# Tuning a minibinder against an archaeal helix-turn-helix protein

The target was an HTH cro/C1-type domain-containing protein from Archaea, or possibly one domain of it. Its binding site was mostly helical, formed largely by residues near the C-terminus and the middle of the chain.

Target sequence: MQMLCEKLAKFSIPAVRIAVSDTLYGNYKFSQETIASKLGVAQPAVYKYLRGKYSERVSMVTNFIKSNGIHEPIAKAIISGSDTLKVQEMIERLASSRKVSAYCNSLIKSGK

Starting minibinder, 74 residues: PSPELERILLEFKRQFDEAVARGDFDKVGKILFRLANYIESLSEEEKEELREIARANFPPEDNFYEIVEALISD

Predicted structure:
């Protein structure tokens, strides 16, 4: 269980960050620099998130998150001015949530 | 065990198995999201009933059973 959670975090944490970045950039017109500051990551990481150049598994988990709107409370927290540490905590909680983990498990067990 | 809980769980299982068999992982995602929300809405008593229903209907190594057990244990 714990080793699986660590393995899932390699895919689910980036997927949550990508989903939030897409919403902030596309819907709220945040600059990449502002997104990086709000997420507590380097600006080159945000550039990679927005280019869509990531693994199929990360892409599928991102689409799961976006299509179900699971990331939206994090985007709203950023817009409302939540500090970076709170935002990072929310990202980690969502990335390790049972909803995201269940989807990730279904992909892994199906050979994806 | 509640017949309604059993009917709902078995319908989720049917839809999950069908989507996995087709490789339709967008639909797998929608099914799992609805299942997770449904389980989250249950009382602790109803979650325990659902666990017993899952044990009665699915082998312990079944992927869907493992997902249900993890969702209940949250």
């Amino acid at each position: 269980m714990q080793m699986l959670c660590e393995k899932l975090a390699k895919f689910s944490i980036p997927a949550v960050r990508i989903a939030v970045s897409d919403t902030l950039y596309g819907n709220y017109k945040f600059s990449q620099e502002t997104i990086a500051s709000k997420l507590g990551v380097a600006q080159p990481a945000v550039y990679k998130y927005l280019r869509g150049k990531y693994s199929e598994r990360v892409s599928m988990v991102t689409n799961f998150i976006k299509s179900n709107g699971i990331h939206e409370p994090i985007a709203k927290a950023i817009i409302s001015g939540s500090d970076t540490l709170k935002v990072q905590e929310m990202i980690e909680r969502l990335a390790s949530s049972r909803k995201v983990s269940a989807y990730c498990n279904s992909l892994i067990k199906s050979g994806k | 065990p509640s017949p309604e809980l059993e009917r709902i769980l078995l319908e989720f299982k049917r839809q999950f198995d069908e989507a996995v068999a087709r490789g339709d992982f967008d639909k797998v995602g929608k099914i799992l999201f609805r299942l997770a929300n449904y389980i989250e809405s249950l009382s602790e008593e109803e979650k325990e009933e659902l666990r017993e229903i899952a044990r009665a209907n699915f082998p312990p190594e079944d992927n869907f059973y493992e997902i249900v057990e993890a969702l209940i244990s949250d």

Every complex here was modeled, so structures and outcomes alike are predictions rather than measurements. Each variant made a few swaps in the parent, the best binder up to that point.

## 1. V20F and A36G

On the binder's first helix, V20 grazed target S110; on its second, A36 rested against target K99. The swaps brought a predicted gain, and the variant became the parent. F20 reached target S106, K109 and S110, while G36 kept only faint contact with K99. The ring's wider reach probably helped, though neither swap was tested alone.

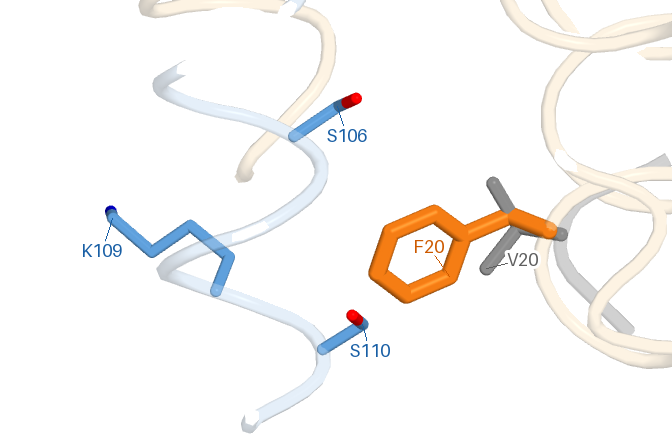
V20F beside target S106, K109 and S110, with the old side chain gray, the new one orange and target residues blue. Here and below, any dashes link polar atoms that lie close in one sampled model; only those that persist from model to model count as bonds in the text.

## 2. A70I and S73Y

Binder A70, on helix 4, brushed target R98, and S73, in the following loop, shared a backbone hydrogen bond with it. This variant far outperformed the parent in silico and replaced it. Binder I70 contacted target M1, S101, A102 and N105, while Y73 lost the hydrogen bond. Added hydrophobic packing seems the likelier explanation.

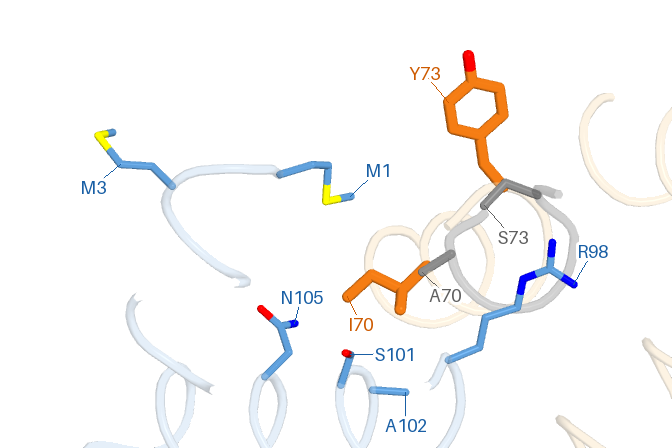
A70I and S73Y with target M1, R98, S101, A102 and N105.

## 3. E40D, N63P and Y73S

E40, on binder helix 2, formed a salt bridge with target K99. N63, on helix 4, lay against target K109, and Y73 skimmed target R98. The trio was predicted to be beneficial and was carried forward. D40 bridged to both R98 and K99, P63 kept the K109 contact, and S73 recovered its hydrogen bond. The shorter acid may have sat better between the two positive charges, but the credit is shared.

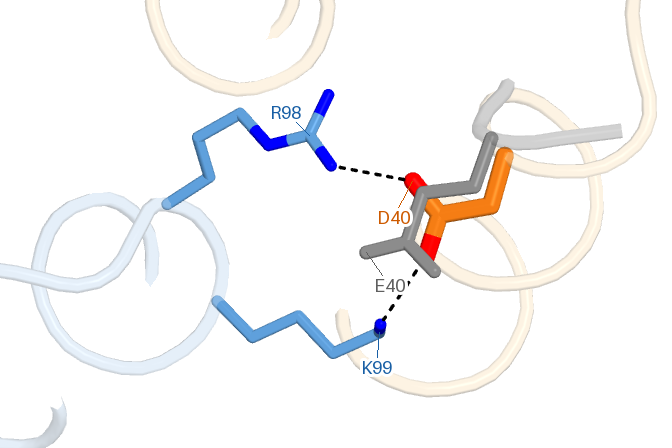
E40D with target R98 and K99.

## 4. N37D and K47E

Binder N37, on helix 2, hydrogen-bonded to target K99, while K47, on helix 3, had no lasting target contact. The variant was inferior by the score and was dropped. D37 formed a salt bridge with K99, and E47 stayed off the interface. These contacts do not explain the loss.

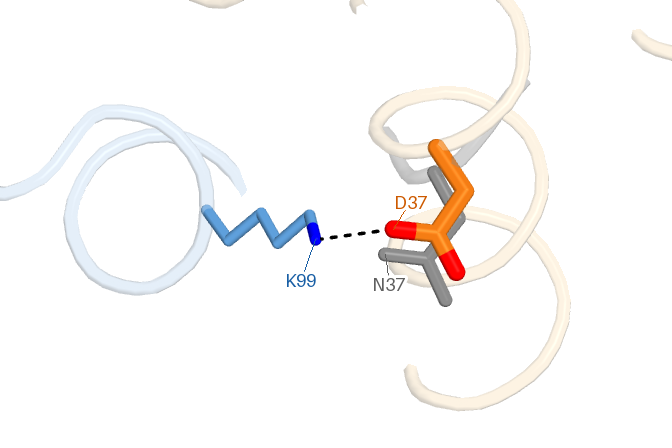
N37D with target K99.

## 5. D40E and I70N

Binder D40 paired with target R98 and K99, and binder I70 covered target R98, S101, A102 and N105. The variant was predicted to bind more weakly, so the parent stayed. E40 reached only K99, while N70 touched A102 and hydrogen-bonded to N105. The new polar bond probably could not offset the lost packing and salt bridge.

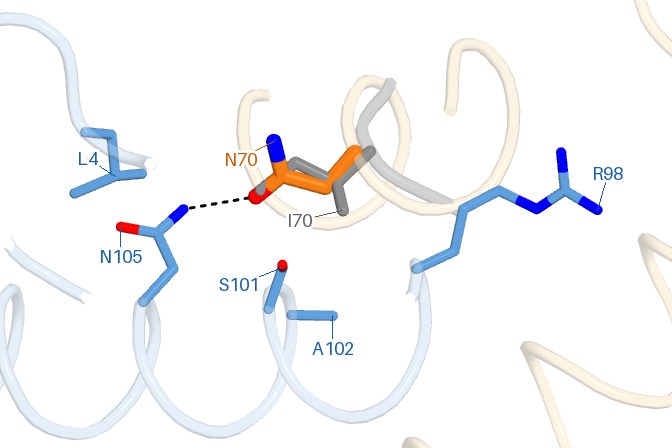
I70N with target R98, S101, A102 and N105.

## 6. F16L, F20Y and L32E

On binder helix 1, F16 grazed target S106, and F20 lay across S106, K109 and S110. L32, on helix 2, lightly touched target A102, Y103 and S106. A large predicted loss left the parent in place. The variant could not be positioned reliably, so contacts offer no explanation. Putting a charge at the hydrophobic position 32 is one suspect.

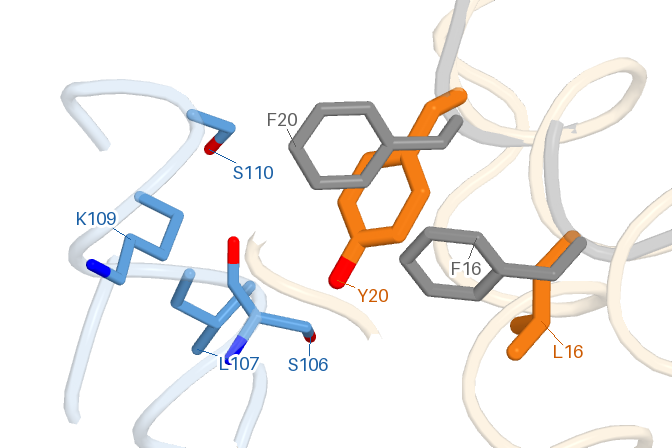
F20Y and F16L in an overlay with target S106, L107, K109 and S110.

## 7. L32I and I72L

Binder L32 skimmed target A102, Y103 and S106, and I72, on helix 4, just reached target R98. The pair was predicted to be neutral and was not kept. I32 settled against A102 and Y103, L72 made no steady contact, and binder F33 lost target F64. Both swaps preserved size and hydrophobicity, and the small shifts may have canceled out.

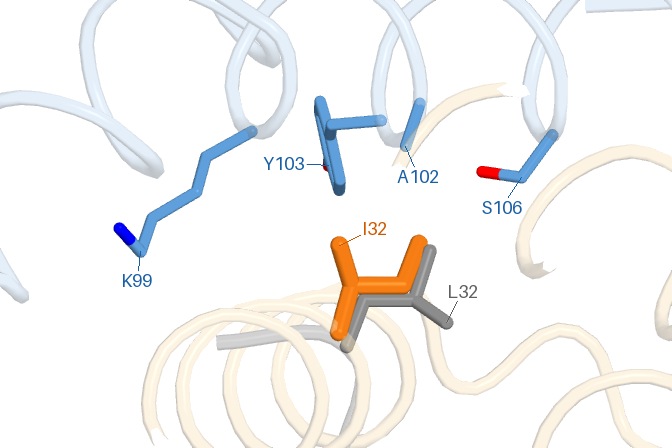
L32I with target K99, A102, Y103 and S106.

## 8. L32D and F33W

Binder L32 sat at the edge of target A102, Y103 and S106, while its neighbor F33 nestled among target F64, N68, I70 and K99. The variant underperformed heavily in silico and was discarded. W33 kept those partners and added a hydrogen bond to N68, and D32 made one to S106. However, binder F20 and F25 both lost S106. Stripping water from the aspartate may have cost more than the new bonds returned.

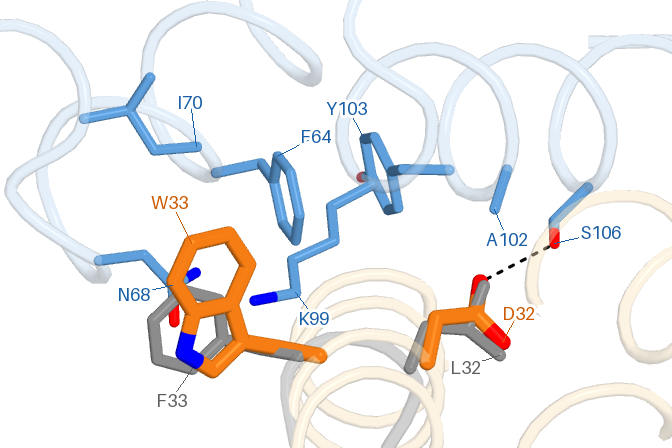
F33W and L32D with target F64, N68, I70, K99 and S106.

## 9. V28A and L71F

V28, on binder helix 2, brushed target S106. L71, on helix 4, lay against target R98, K99 and A102, with a backbone hydrogen bond to R98. The swaps were predicted to be strongly deleterious, and the parent stood. F71 kept the packing without the bond, and A28 fell out of contact. Binder F20 and F25 also lost contacts, suggesting that the size changes disturbed the wider fit.

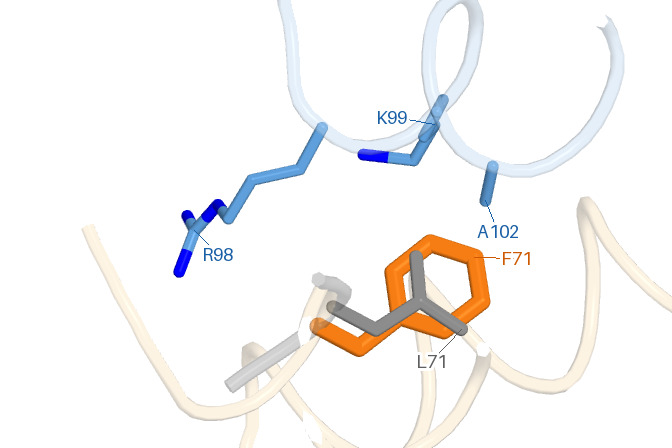
L71F with target R98, K99 and A102.

## 10. F16M and F25G

Binder F16 only grazed target S106, whereas F25, on helix 2, spanned target M60, S106, L107, S110 and K112. Far inferior by the score, this variant was set aside. G25 retained just the position's backbone hydrogen bond to target Y103, M16 had no steady partner, and binder F20 lost its packing too. Removing the F25 ring probably took away an anchor.

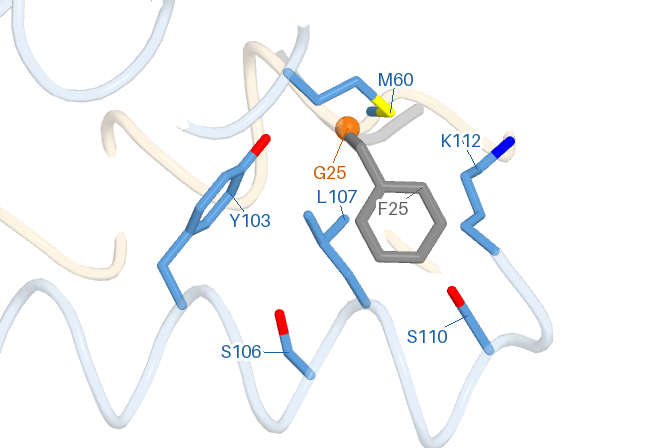
F25G with target M60, Y103, S106, L107, S110 and K112.

## 11. N37D and L71A

Binder N37 hydrogen-bonded to target K99, and L71 leaned on target R98, K99 and A102. The variant was predicted to bind much more weakly and was not adopted. It took a different pose, with D37 grazing target R51 and A71 grazing target Y47 and R51. Since D37 had still reached K99 in variant 4, shortening the leucine is the likelier cause of the move.

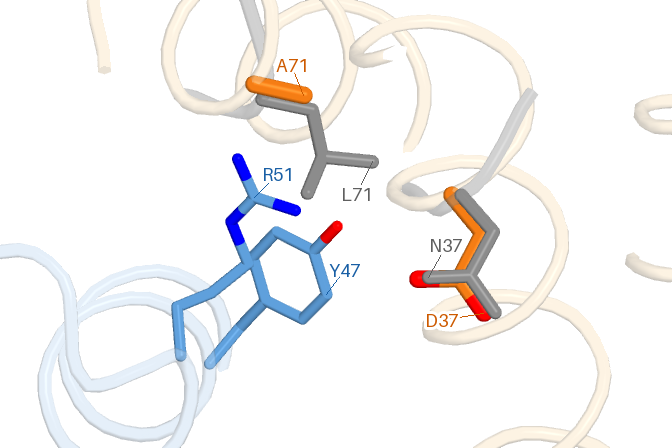
L71A and N37D in an overlay with target Y47 and R51.

## 12. V28I, G29A and I72M

All three binder residues made light contacts: V28 with target S106, its helix 2 neighbor G29 with target F64 and Y103, and I72 with target R98. The predicted loss was large, and the parent remained. I28 pressed against Y103 and A29 against F64 and Y103, while M72 lost touch. Binder F20, F33 and P63 each gave up a contact, so the extra bulk may have propped the surfaces apart.

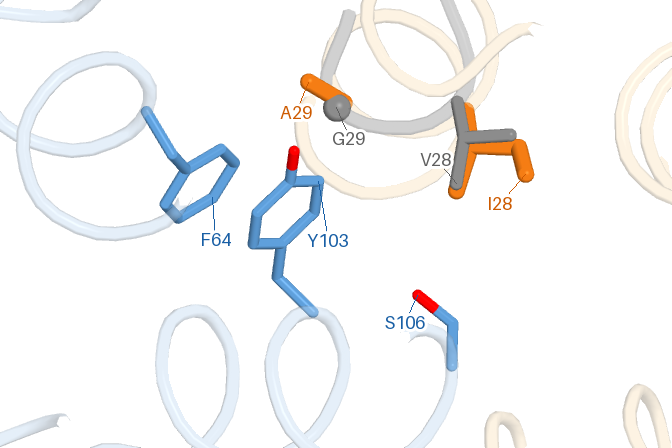
G29A and V28I with target F64, Y103 and S106.

## 13. F20V and G36Y

Binder F20 covered target S106, K109 and S110, and G36 skimmed target K99. This pair greatly underperformed in silico and was dropped. V20 only brushed S110. Y36 lay against target R98 and K99, but binder N37 and D40 lost their bonds to K99. The tyrosine plausibly crowded that polar network, while valine left surface uncovered.

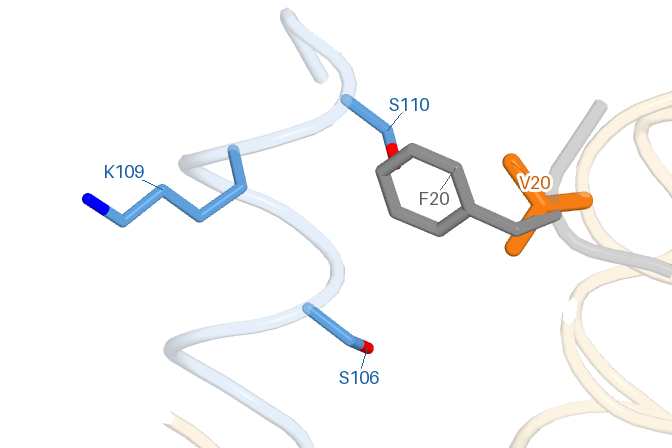
F20V with target S106, K109 and S110.

## 14. E66V, I70V and L71E

On binder helix 4, E66 hydrogen-bonded to target N105 and formed a salt bridge with target K109. Binder I70 and L71 together covered target R98, K99, S101, A102 and N105. The combination was predicted to be highly deleterious, leaving the parent unchanged. No dependable pose emerged, so the cause is uncertain, though removing a charge pair and making a packing residue acidic could both have hurt.

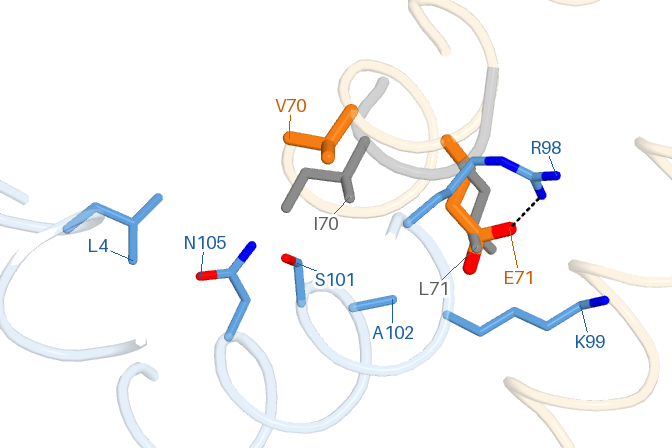
I70V and L71E with target R98, K99, S101, A102 and N105.

## 15. F20L, F25Y and F33V

Binder F20 and F25 shared target S106 and S110, with F25 also reaching M60 and L107, while F33 met target F64, N68, I70 and K99. The parent was far superior by the score and was retained. L20 merely grazed S110, Y25 lost S106 and the backbone bond to target Y103, and V33 kept only F64 and N68. Thinner packing at all three positions probably added up.

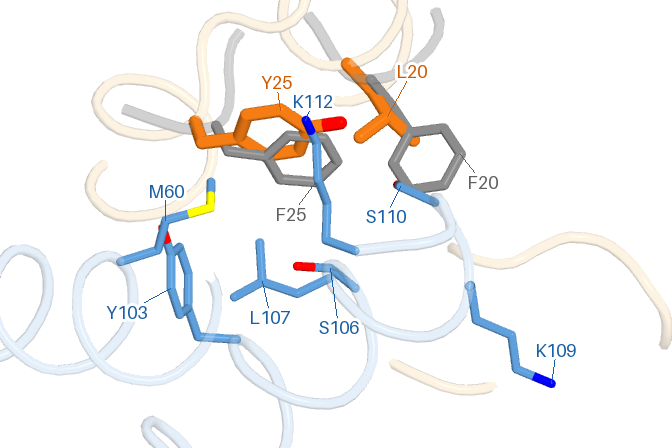
F25Y and F20L with target M60, Y103, S106, L107 and S110.

## 16. F33N and I70N

Binder F33 sat among target F64, N68, I70 and K99, and the binder's own I70 rested on target R98, S101, A102 and N105. The swaps produced a large predicted loss and were rejected. N33 hydrogen-bonded to N68 and K99 but left target F64 and I70, and N70 touched only A102. Binder D40 also lost its bridge to K99. Small amides apparently could not replace broad nonpolar surfaces.

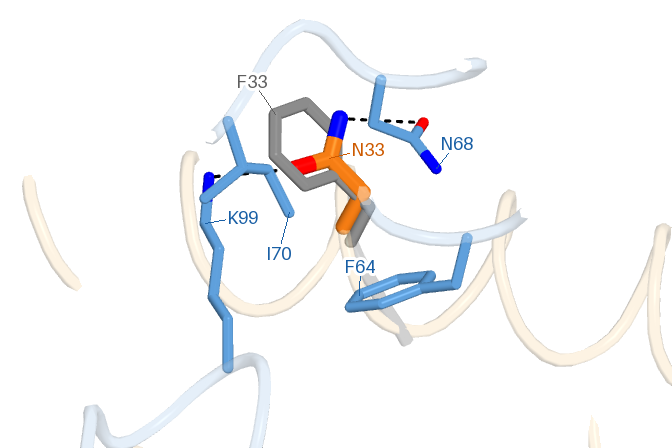
F33N with target F64, N68, I70 and K99.

## What this target wants

The best design was variant 3, which far outperformed the start in silico. It carried V20F, A36G, E40D, N63P and A70I.

Final sequence: PSPELERILLEFKRQFDEAFARGDFDKVGKILFRLGNYIDSLSEEEKEELREIARANFPPEDPFYEIVEILISD

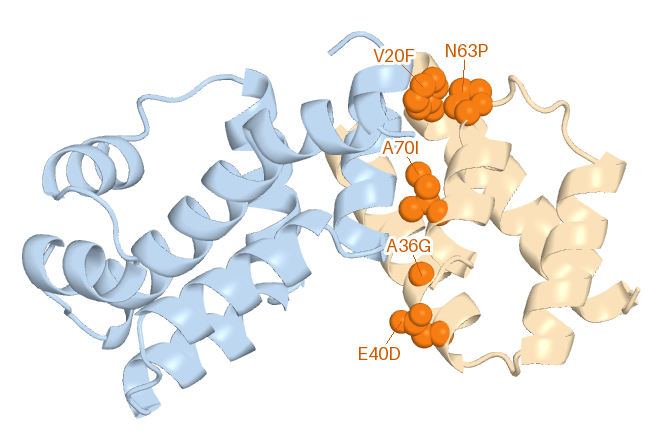
The final complex, with the target pale blue, the binder pale orange and side chains that differ from the start as orange spheres.

The predictions favor a broad hydrophobic face on the binder. Phenylalanines at 20 and 25 covered the target around S106 and S110, and another at 33 reached target F64 and I70. Isoleucine at binder position 70 and leucine at 71 suited the target helix around A102.

They also favor polar partners for the target's positive charges: binder D40 for R98 and K99, N37 for K99, E66 for K109, and a backbone hydrogen bond between S73 and R98.

Because swaps always came in groups, the cautions are inferences. The predictions argue against an acid at binder position 32 or 71, added bulk around 28, 29 and 36, and smaller or more polar replacements for the hydrophobic anchors, even when these offer new hydrogen bonds.